Mutating a nanobody against a Pseudomonas response regulator

The target was a response regulator from Pseudomonas, possibly a single domain of it: MIHKSSRILIADEQHFFRLRIERVLNQLGYHRIAPVQSITELRRLVDYAYAPFDILILNEKFSNQNSFAPLAFCLDSPQILSALIYGSEKLVAGSVIRCGKVSICDATFVDRAELQWIISSTDNSIPVQDTVRYPY

The starting nanobody, numbered sequentially along its chain, was: QVQLQESGGGLVQPGGSLRLSCAASGSISGINAMGWYRQTPGNQRELVATITSVGLTYYADSLKGRFTISRENAENTVYLQMNSLKPEDTAIYYCKYWGVRNRYNSLQYWGQGTQVTVSS

A model of the two together, with the target as the first chain:
Amino acid sequence: MIHKSSRILIADEQHFFRLRIERVLNQLGYHRIAPVQSITELRRLVDYAYAPFDILILNEKFSNQNSFAPLAFCLDSPQILSALIYGSEKLVAGSVIRCGKVSICDATFVDRAELQWIISSTDNSIPVQDTVRYPY
Amino acid sequence: QVQLQESGGGLVQPGGSLRLSCAASGSISGINAMGWYRQTPGNQRELVATITSVGLTYYADSLKGRFTISRENAENTVYLQMNSLKPEDTAIYYCKYWGVRNRYNSLQYWGQGTQVTVSS
């Protein structure tokens, strides 16, 4: 169940994208947000968290300078309850796929629609579906 | 339950090639991911590669393009093509499956492992 006290990580090396995502989340009523700019910082926050993060929003190209497998990181971490990986160039345009607790989309720019979708997808009141991203 | 069966391991000379396969059976979700980890004695399992049911691939950077993951969805089988093998690639290679249990939980299953030995 996702509620307004949910703890959200935003991992993107570019400040502009972190700020934009945080602003949209604030407008949606979510204020427990930790923006992250490096893989070192991300791993430290996740490894030493006293409680799980409800959502990680992660640019697929995060940490191009360090070895990093975004999907495996998200799937293997018990401290991450759900994740959205955006900016995947291998997907058909406008599509979203779900891989366990991880959603992957081609959007290079995460806006309100993507954020509302991931939040709705982690809500217990909405059925789990293995589907391409379309209006539900 | 999902069951994983690895095969294709064995002894190979440095510079050689092997192809590992992992067949998944049981309650397979339509959207899933599968991948390979490897483990040497005294160390934690380390990621080698992952692939989703729609073909998105991710590799550990240390592989430097020597390994290729692929999958056959009709048979829920993933393959790891390992080329230019080196003695440091000697390990037990484990298949891993990630599926969906519910909105908040993924299901994770491990194979039994297959030994790869690159001997000089």

All structures and changes in binding described here were predicted, not measured.

The first trial made Y104R/S106I in CDR3, where Y104 grazed target L81 and N124, and S106 grazed target G100. Predicted binding improved over the starting design, and the variant became the template, the best design so far on which further mutations were made. R104 packed against target N124 and I106 against K101, while binder Y58, D61 and W98 also gained contacts. Fuller packing may have helped, though neither mutation was tested alone.

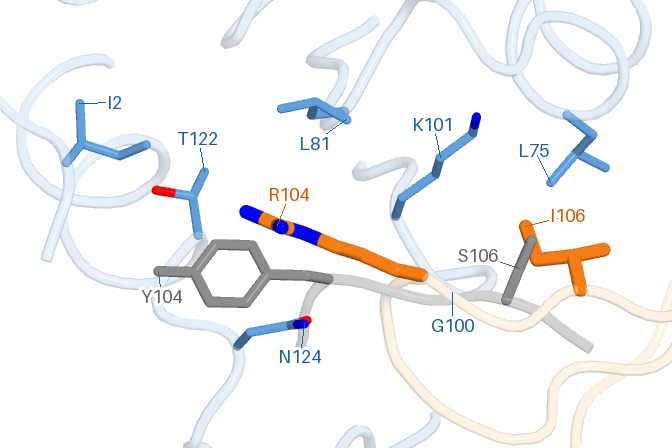
Y104R/S106I near target L81, K101 and N124, with old side chains in gray, new ones in orange and target residues in blue. Each close-up shows one of several predicted models, with close polar atoms joined by dashes; some don't hold up in repeat predictions, and the text doesn't count them.

Next came A33S/S53A. A33, in CDR1, lightly touched target L75 and C99, and S53, in CDR2, lay at the edge of target D130. When these mutations entered the template, predicted binding declined sharply, and no reliable complex emerged. A hydroxyl at 33 may have been poorly accommodated beside nonpolar side chains, but the loss of the one at 53 could also have mattered.

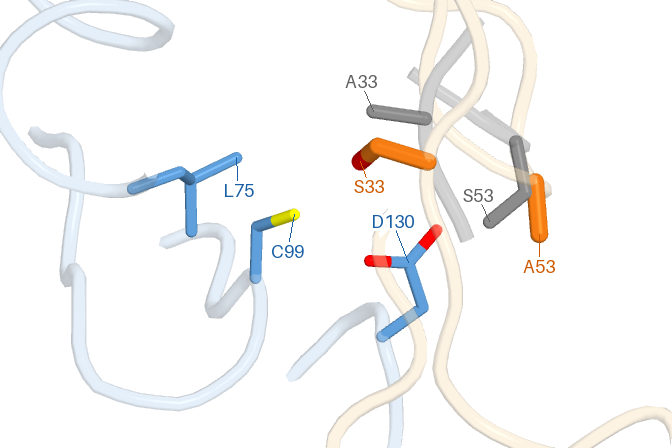
A33S/S53A with target L75, C99 and D130.

A33E/Y58F paired the same alanine with a CDR2 tyrosine that hydrogen-bonded to target E60 and packed against P70, L71 and I104. By the model's reckoning, the variant was a far weaker binder than the template, without a dependable placement on the target. Burying a charge near target L75 would be costly, although this trial could not separate that from the missing tyrosine hydroxyl.

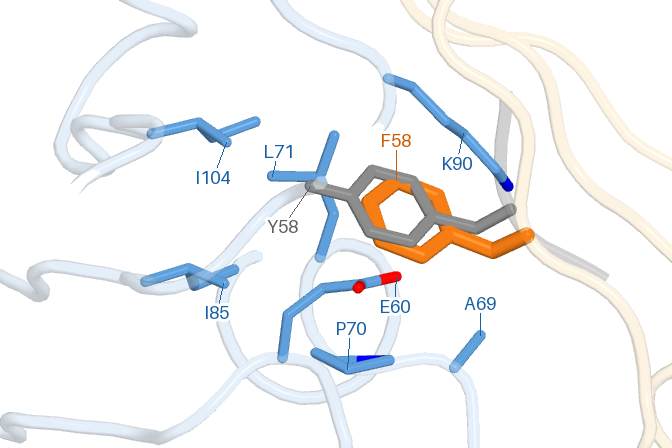
Y58F with target E60, P70, L71 and I104.

Y58F/N102G removed that hydroxyl again and trimmed a CDR3 asparagine that brushed target V128. The modelled interaction was stronger than in the template, so both mutations were kept. F58 lost the hydrogen bond to target E60 but retained the ring's packing, and G102 only skimmed target G100 and V128. Glycine may have let the loop turn more easily. Since F58 was tolerated here, A33E was the likelier cause of the previous decline.

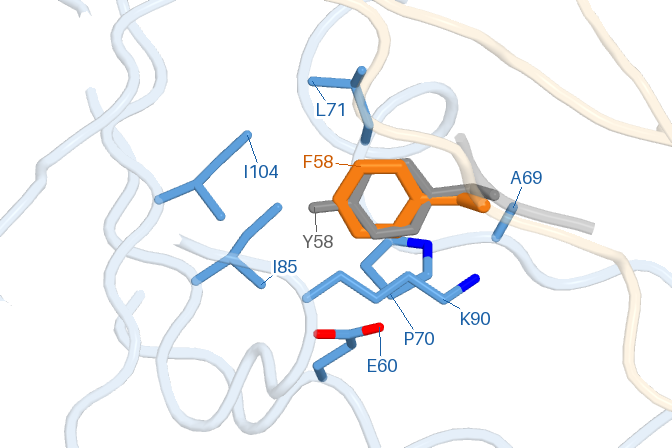
Y58F beside target E60, P70, L71 and I104.

In A33H/R103H, the alanine being replaced sat lightly against target L71, L75 and C99. R103, in CDR3, formed a backbone-to-backbone hydrogen bond with target K101, packed on K101 and T122, and hydrogen-bonded to the T122 backbone. The variant was expected to bind far worse, and no convincing complex was found. Either histidine could have been responsible, but every polar replacement at 33 had now coincided with a steep drop.

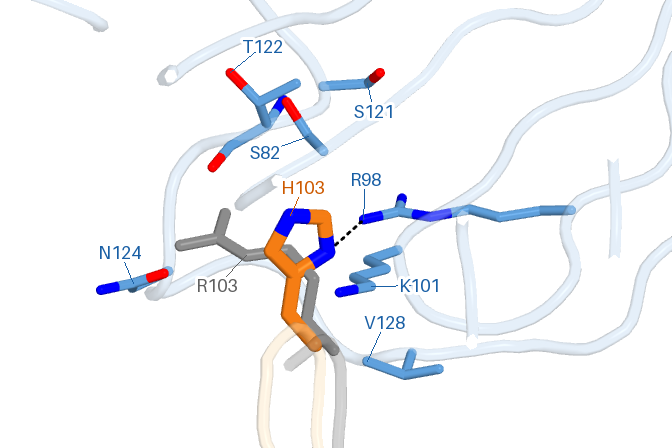
R103H with target K101, S121 and T122.

V100A/G102D changed a CDR3 valine that packed on target C99 and G100, along with the glycine near target G100 and V128. Predicted binding deteriorated relative to the template. A100 hardly reached target G100, and D102 made only glancing contacts, although binder R103 gained packing on target S121. The shorter side chain probably left a gap, and aspartate may have restricted the loop.

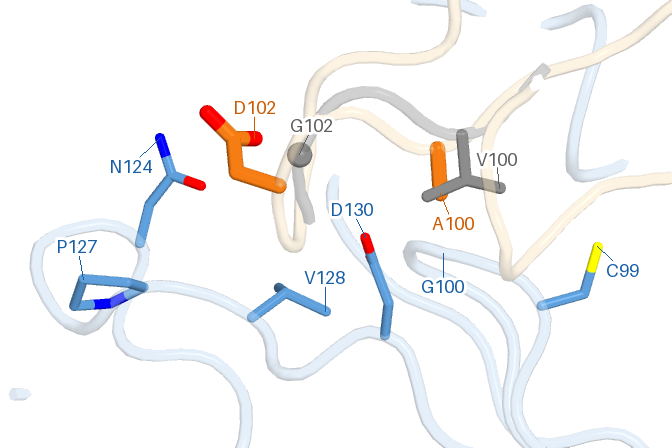
V100A/G102D with target C99, G100, N124 and V128.

G102A/I106V added a methyl group to that glycine and shortened an isoleucine that just reached target L75. With these mutations, computed binding declined. A102 remained peripheral, V106 packed on target L75 and binder R104 on target N124, while binder I31 lost its packing on target C99. These mixed changes did not clearly explain the result, though a preference for glycine at 102 would fit.

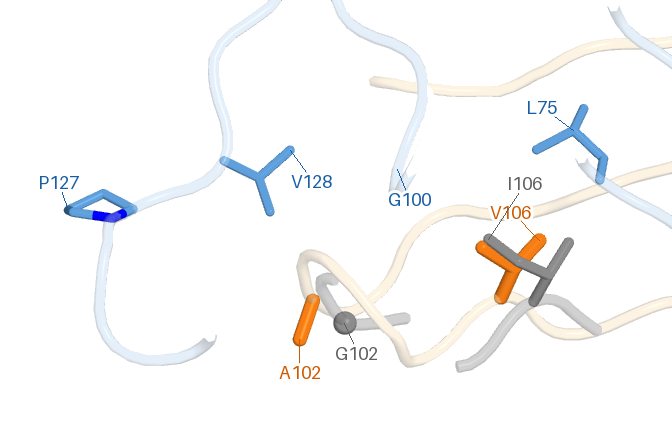
G102A/I106V with target L75, G100 and V128.

A33V/V100I enlarged two nonpolar residues: A33, in slight contact with target L71, L75 and C99, and V100, packed on target C99 and G100. The model judged the variant a stronger binder, and it became the template. V33 packed against all three residues that alanine had only grazed, and I100 stayed on target C99. Binder T52 gained contact with that cysteine as binder I31 lost it. Together, the larger side chains probably filled this hydrophobic patch better.

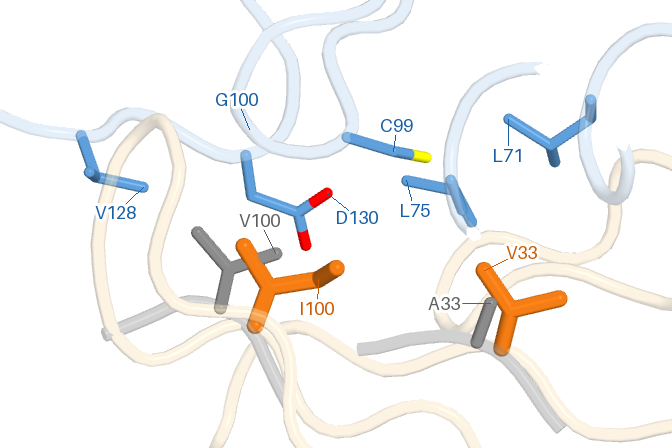
A33V/V100I with target L71, L75, C99 and G100.

G30R/T57A altered a CDR1 glycine near target D130 and a CDR2 threonine that lightly touched target K90. The predicted interaction was about as strong as before, and the template stayed. R30 formed a salt bridge with target D130, and A57 made a backbone hydrogen bond to K90. Salt bridges at an interface's rim often add little, because water already satisfies both charges, and that may have applied here.

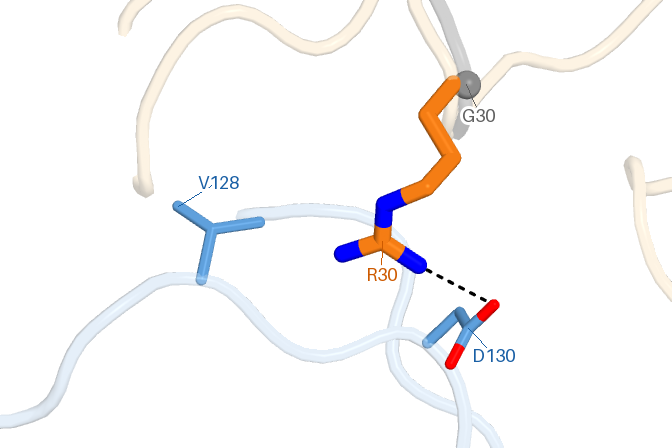
G30R with target V128 and D130.

R103G/I106Y involved two residues that packed on target K101. R103 also shared a backbone hydrogen bond with it, packed on target T122 and hydrogen-bonded to the S121 backbone, while I106 also leaned on target L75. The variant was expected to bind far worse. G103 kept only the backbone bond to target K101, and Y106 touched the same residues as isoleucine had. Lost packing and a looser loop were plausible causes, as was the tyrosine's bulk.

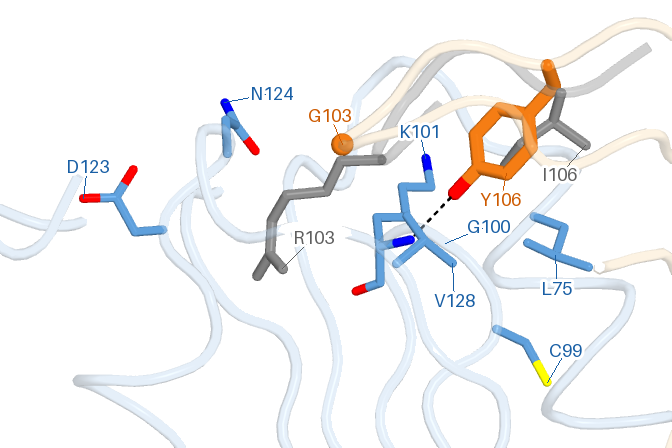
R103G/I106Y with target L75, K101 and N124.

Before S53T/R104Q, S53 hydrogen-bonded to target D130, and R104 packed on target L81 and hydrogen-bonded to its backbone and to N124. Predicted binding held steady, so the template was retained. T53 made no lasting contact, and Q104 kept the interactions with target L81 but not N124. Binder I31, T52 and R103 also lost contacts. The bonds to target D130 and N124 thus appeared dispensable.

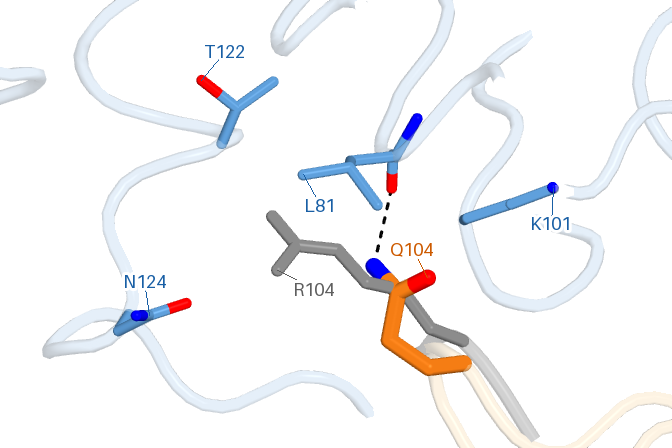
R104Q with target L81 and N124.

T52L/I106Y enlarged a CDR2 threonine resting on target C99 and the isoleucine against target L75 and K101. With this pair in the template, computed binding declined. Yet L52 added packing on target L71, and Y106 added packing on G100 and a hydrogen bond to the K101 backbone. The contacts did not explain the decline, although crowding by either larger residue was possible.

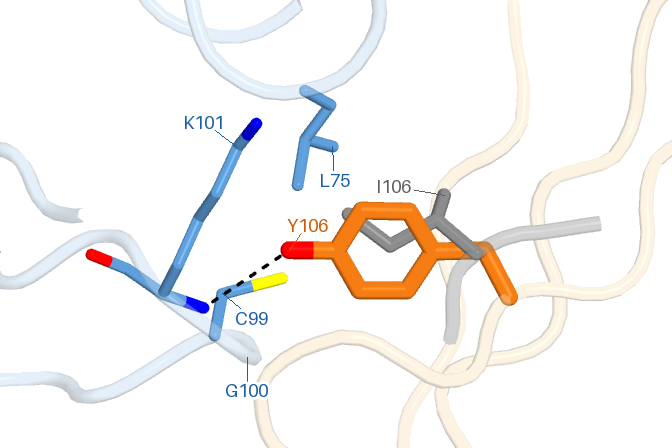
I106Y with target L75, G100 and K101.

I31F/W98G replaced a CDR1 isoleucine packed on target V128, Q129 and D130, and a CDR3 tryptophan that packed on target A72 and L75 and hydrogen-bonded to D76. By the model's reckoning, this was a far weaker binder, with no trustworthy bound arrangement. Removing the indole, which offers both a broad nonpolar face and a hydrogen-bond donor, was the likelier cause, though F31 might also have fitted badly.

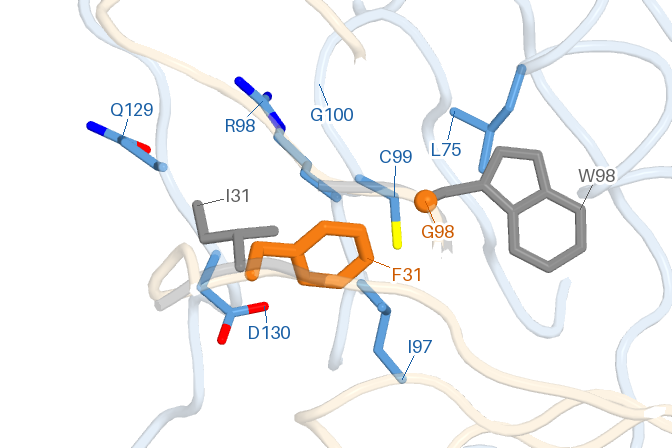
I31F/W98G laid onto the earlier design's pose, with target L75, Q129 and D130.

R103L/Q108I changed the arginine that contacted target K101, S121 and T122, and a CDR3 glutamine hydrogen-bonded to target D76. The modelled interaction was stronger, and the variant became the template. L103 kept the backbone bond and packing with target K101 but gave up S121 and T122, while I108 packed on D76. Removing a positive charge beside a target lysine may have helped, as may the new packing at 108; the two were not separated.

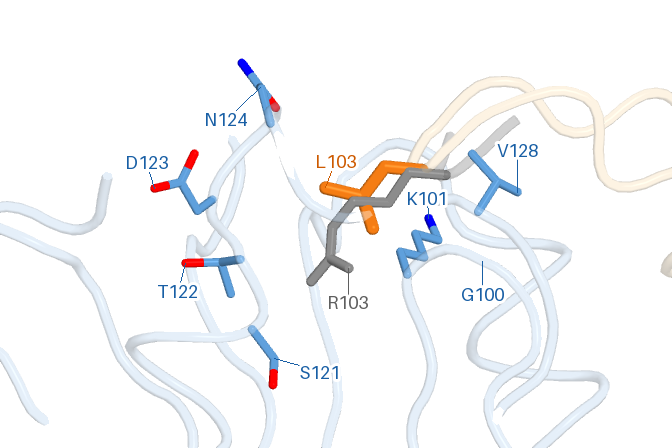
R103L with target K101, S121 and T122.

I100R/G102Y replaced the isoleucine packed on target L75 and C99 and the glycine skimming target G100 and V128. The variant was expected to bind far worse. R100 packed on target G100 and V128 instead, and Y102 found no stable partner. Although binder I31 regained target C99, binder L103 lost its hold on target K101, and binder R104 its bond to the L81 backbone. A charge unsuited to the hydrophobic patch, a bulky residue in the turn, or both probably displaced CDR3.

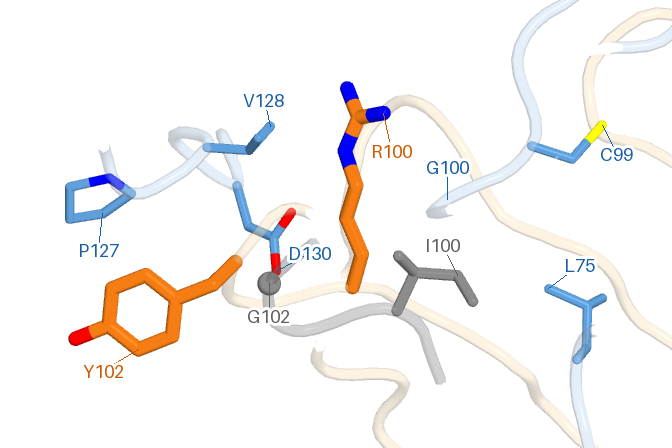
I100R/G102Y with target L75, C99, G100 and V128.

T52S/I108V shortened two residues that packed on target C99 and D76, respectively. Predicted binding held steady, and the template was unchanged. S52 had no consistent contact and V108 only brushed target D76, while binder V33 lost packing on target L71 and binder L56 on target L91. These contacts seemed to contribute little.

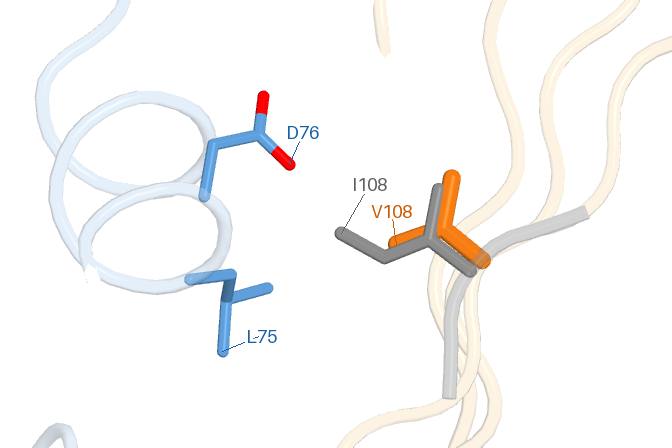
I108V with target L75 and D76.

Y59M/L103K changed a CDR2 tyrosine that grazed target K90 and the leucine on target K101. Computed binding again stayed level, and the template was kept. M59 made no steady contact, and K103 retained the backbone bond to target K101 without the packing. Tolerance of lysine argued against charge repulsion being important at 103.

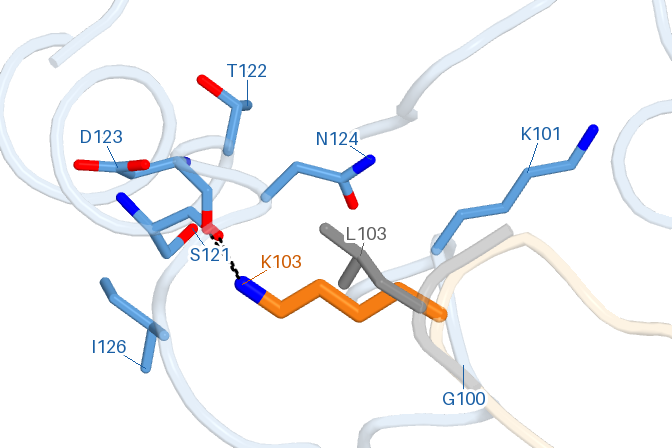
L103K with target K101, S121 and T122.

The best design overall carried A33V/Y58F/V100I/N102G/R103L/Y104R/S106I/Q108I. It had a confidently modelled interface and was predicted to bind far better than the starting nanobody. Its sequence was: QVQLQESGGGLVQPGGSLRLSCAASGSISGINVMGWYRQTPGNQRELVATITSVGLTFYADSLKGRFTISRENAENTVYLQMNSLKPEDTAIYYCKYWGIRGLRNILIYWGQGTQVTVSS

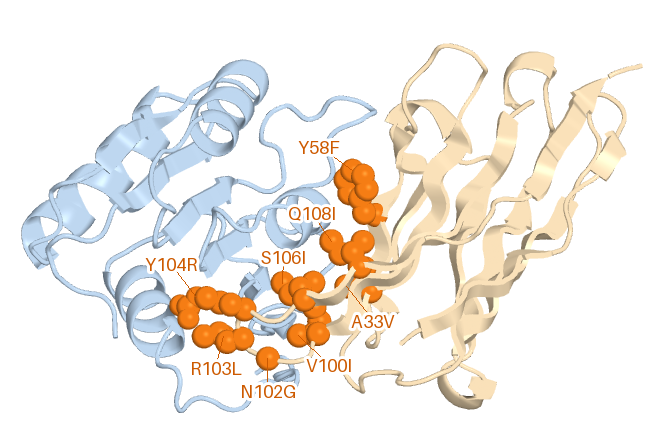
The final complex, with the target in pale blue, the binder in pale orange and side chains that differ from the start as orange spheres.

The predictions favored covering target L71, L75 and C99 with medium-sized, branched nonpolar side chains: binder V33, I100 and I106. Beside them, binder W98 packed on target A72 and L75 and hydrogen-bonded to D76, which also formed a salt bridge with binder K96. Binder I31, V54 and L56 extended the interface across target V128 to D130, I97, L91 and I104. In CDR3, the predictions favored glycine at 102, a long side chain at 103 with its backbone paired to target K101, and arginine or glutamine at 104 to reach the target L81 backbone. Binder positions 30, 57, 59 and 108 appeared more forgiving.

Because mutations came in pairs, the warnings were also inferences. The predictions disfavored polar or charged residues at binder position 33, alanine or arginine at 100, added side chains at 102, glycine at 98 or 103, and tyrosine at 106. Overall, they favored a snug hydrophobic center and an undisturbed CDR3 backbone over extra polar contacts at the rim.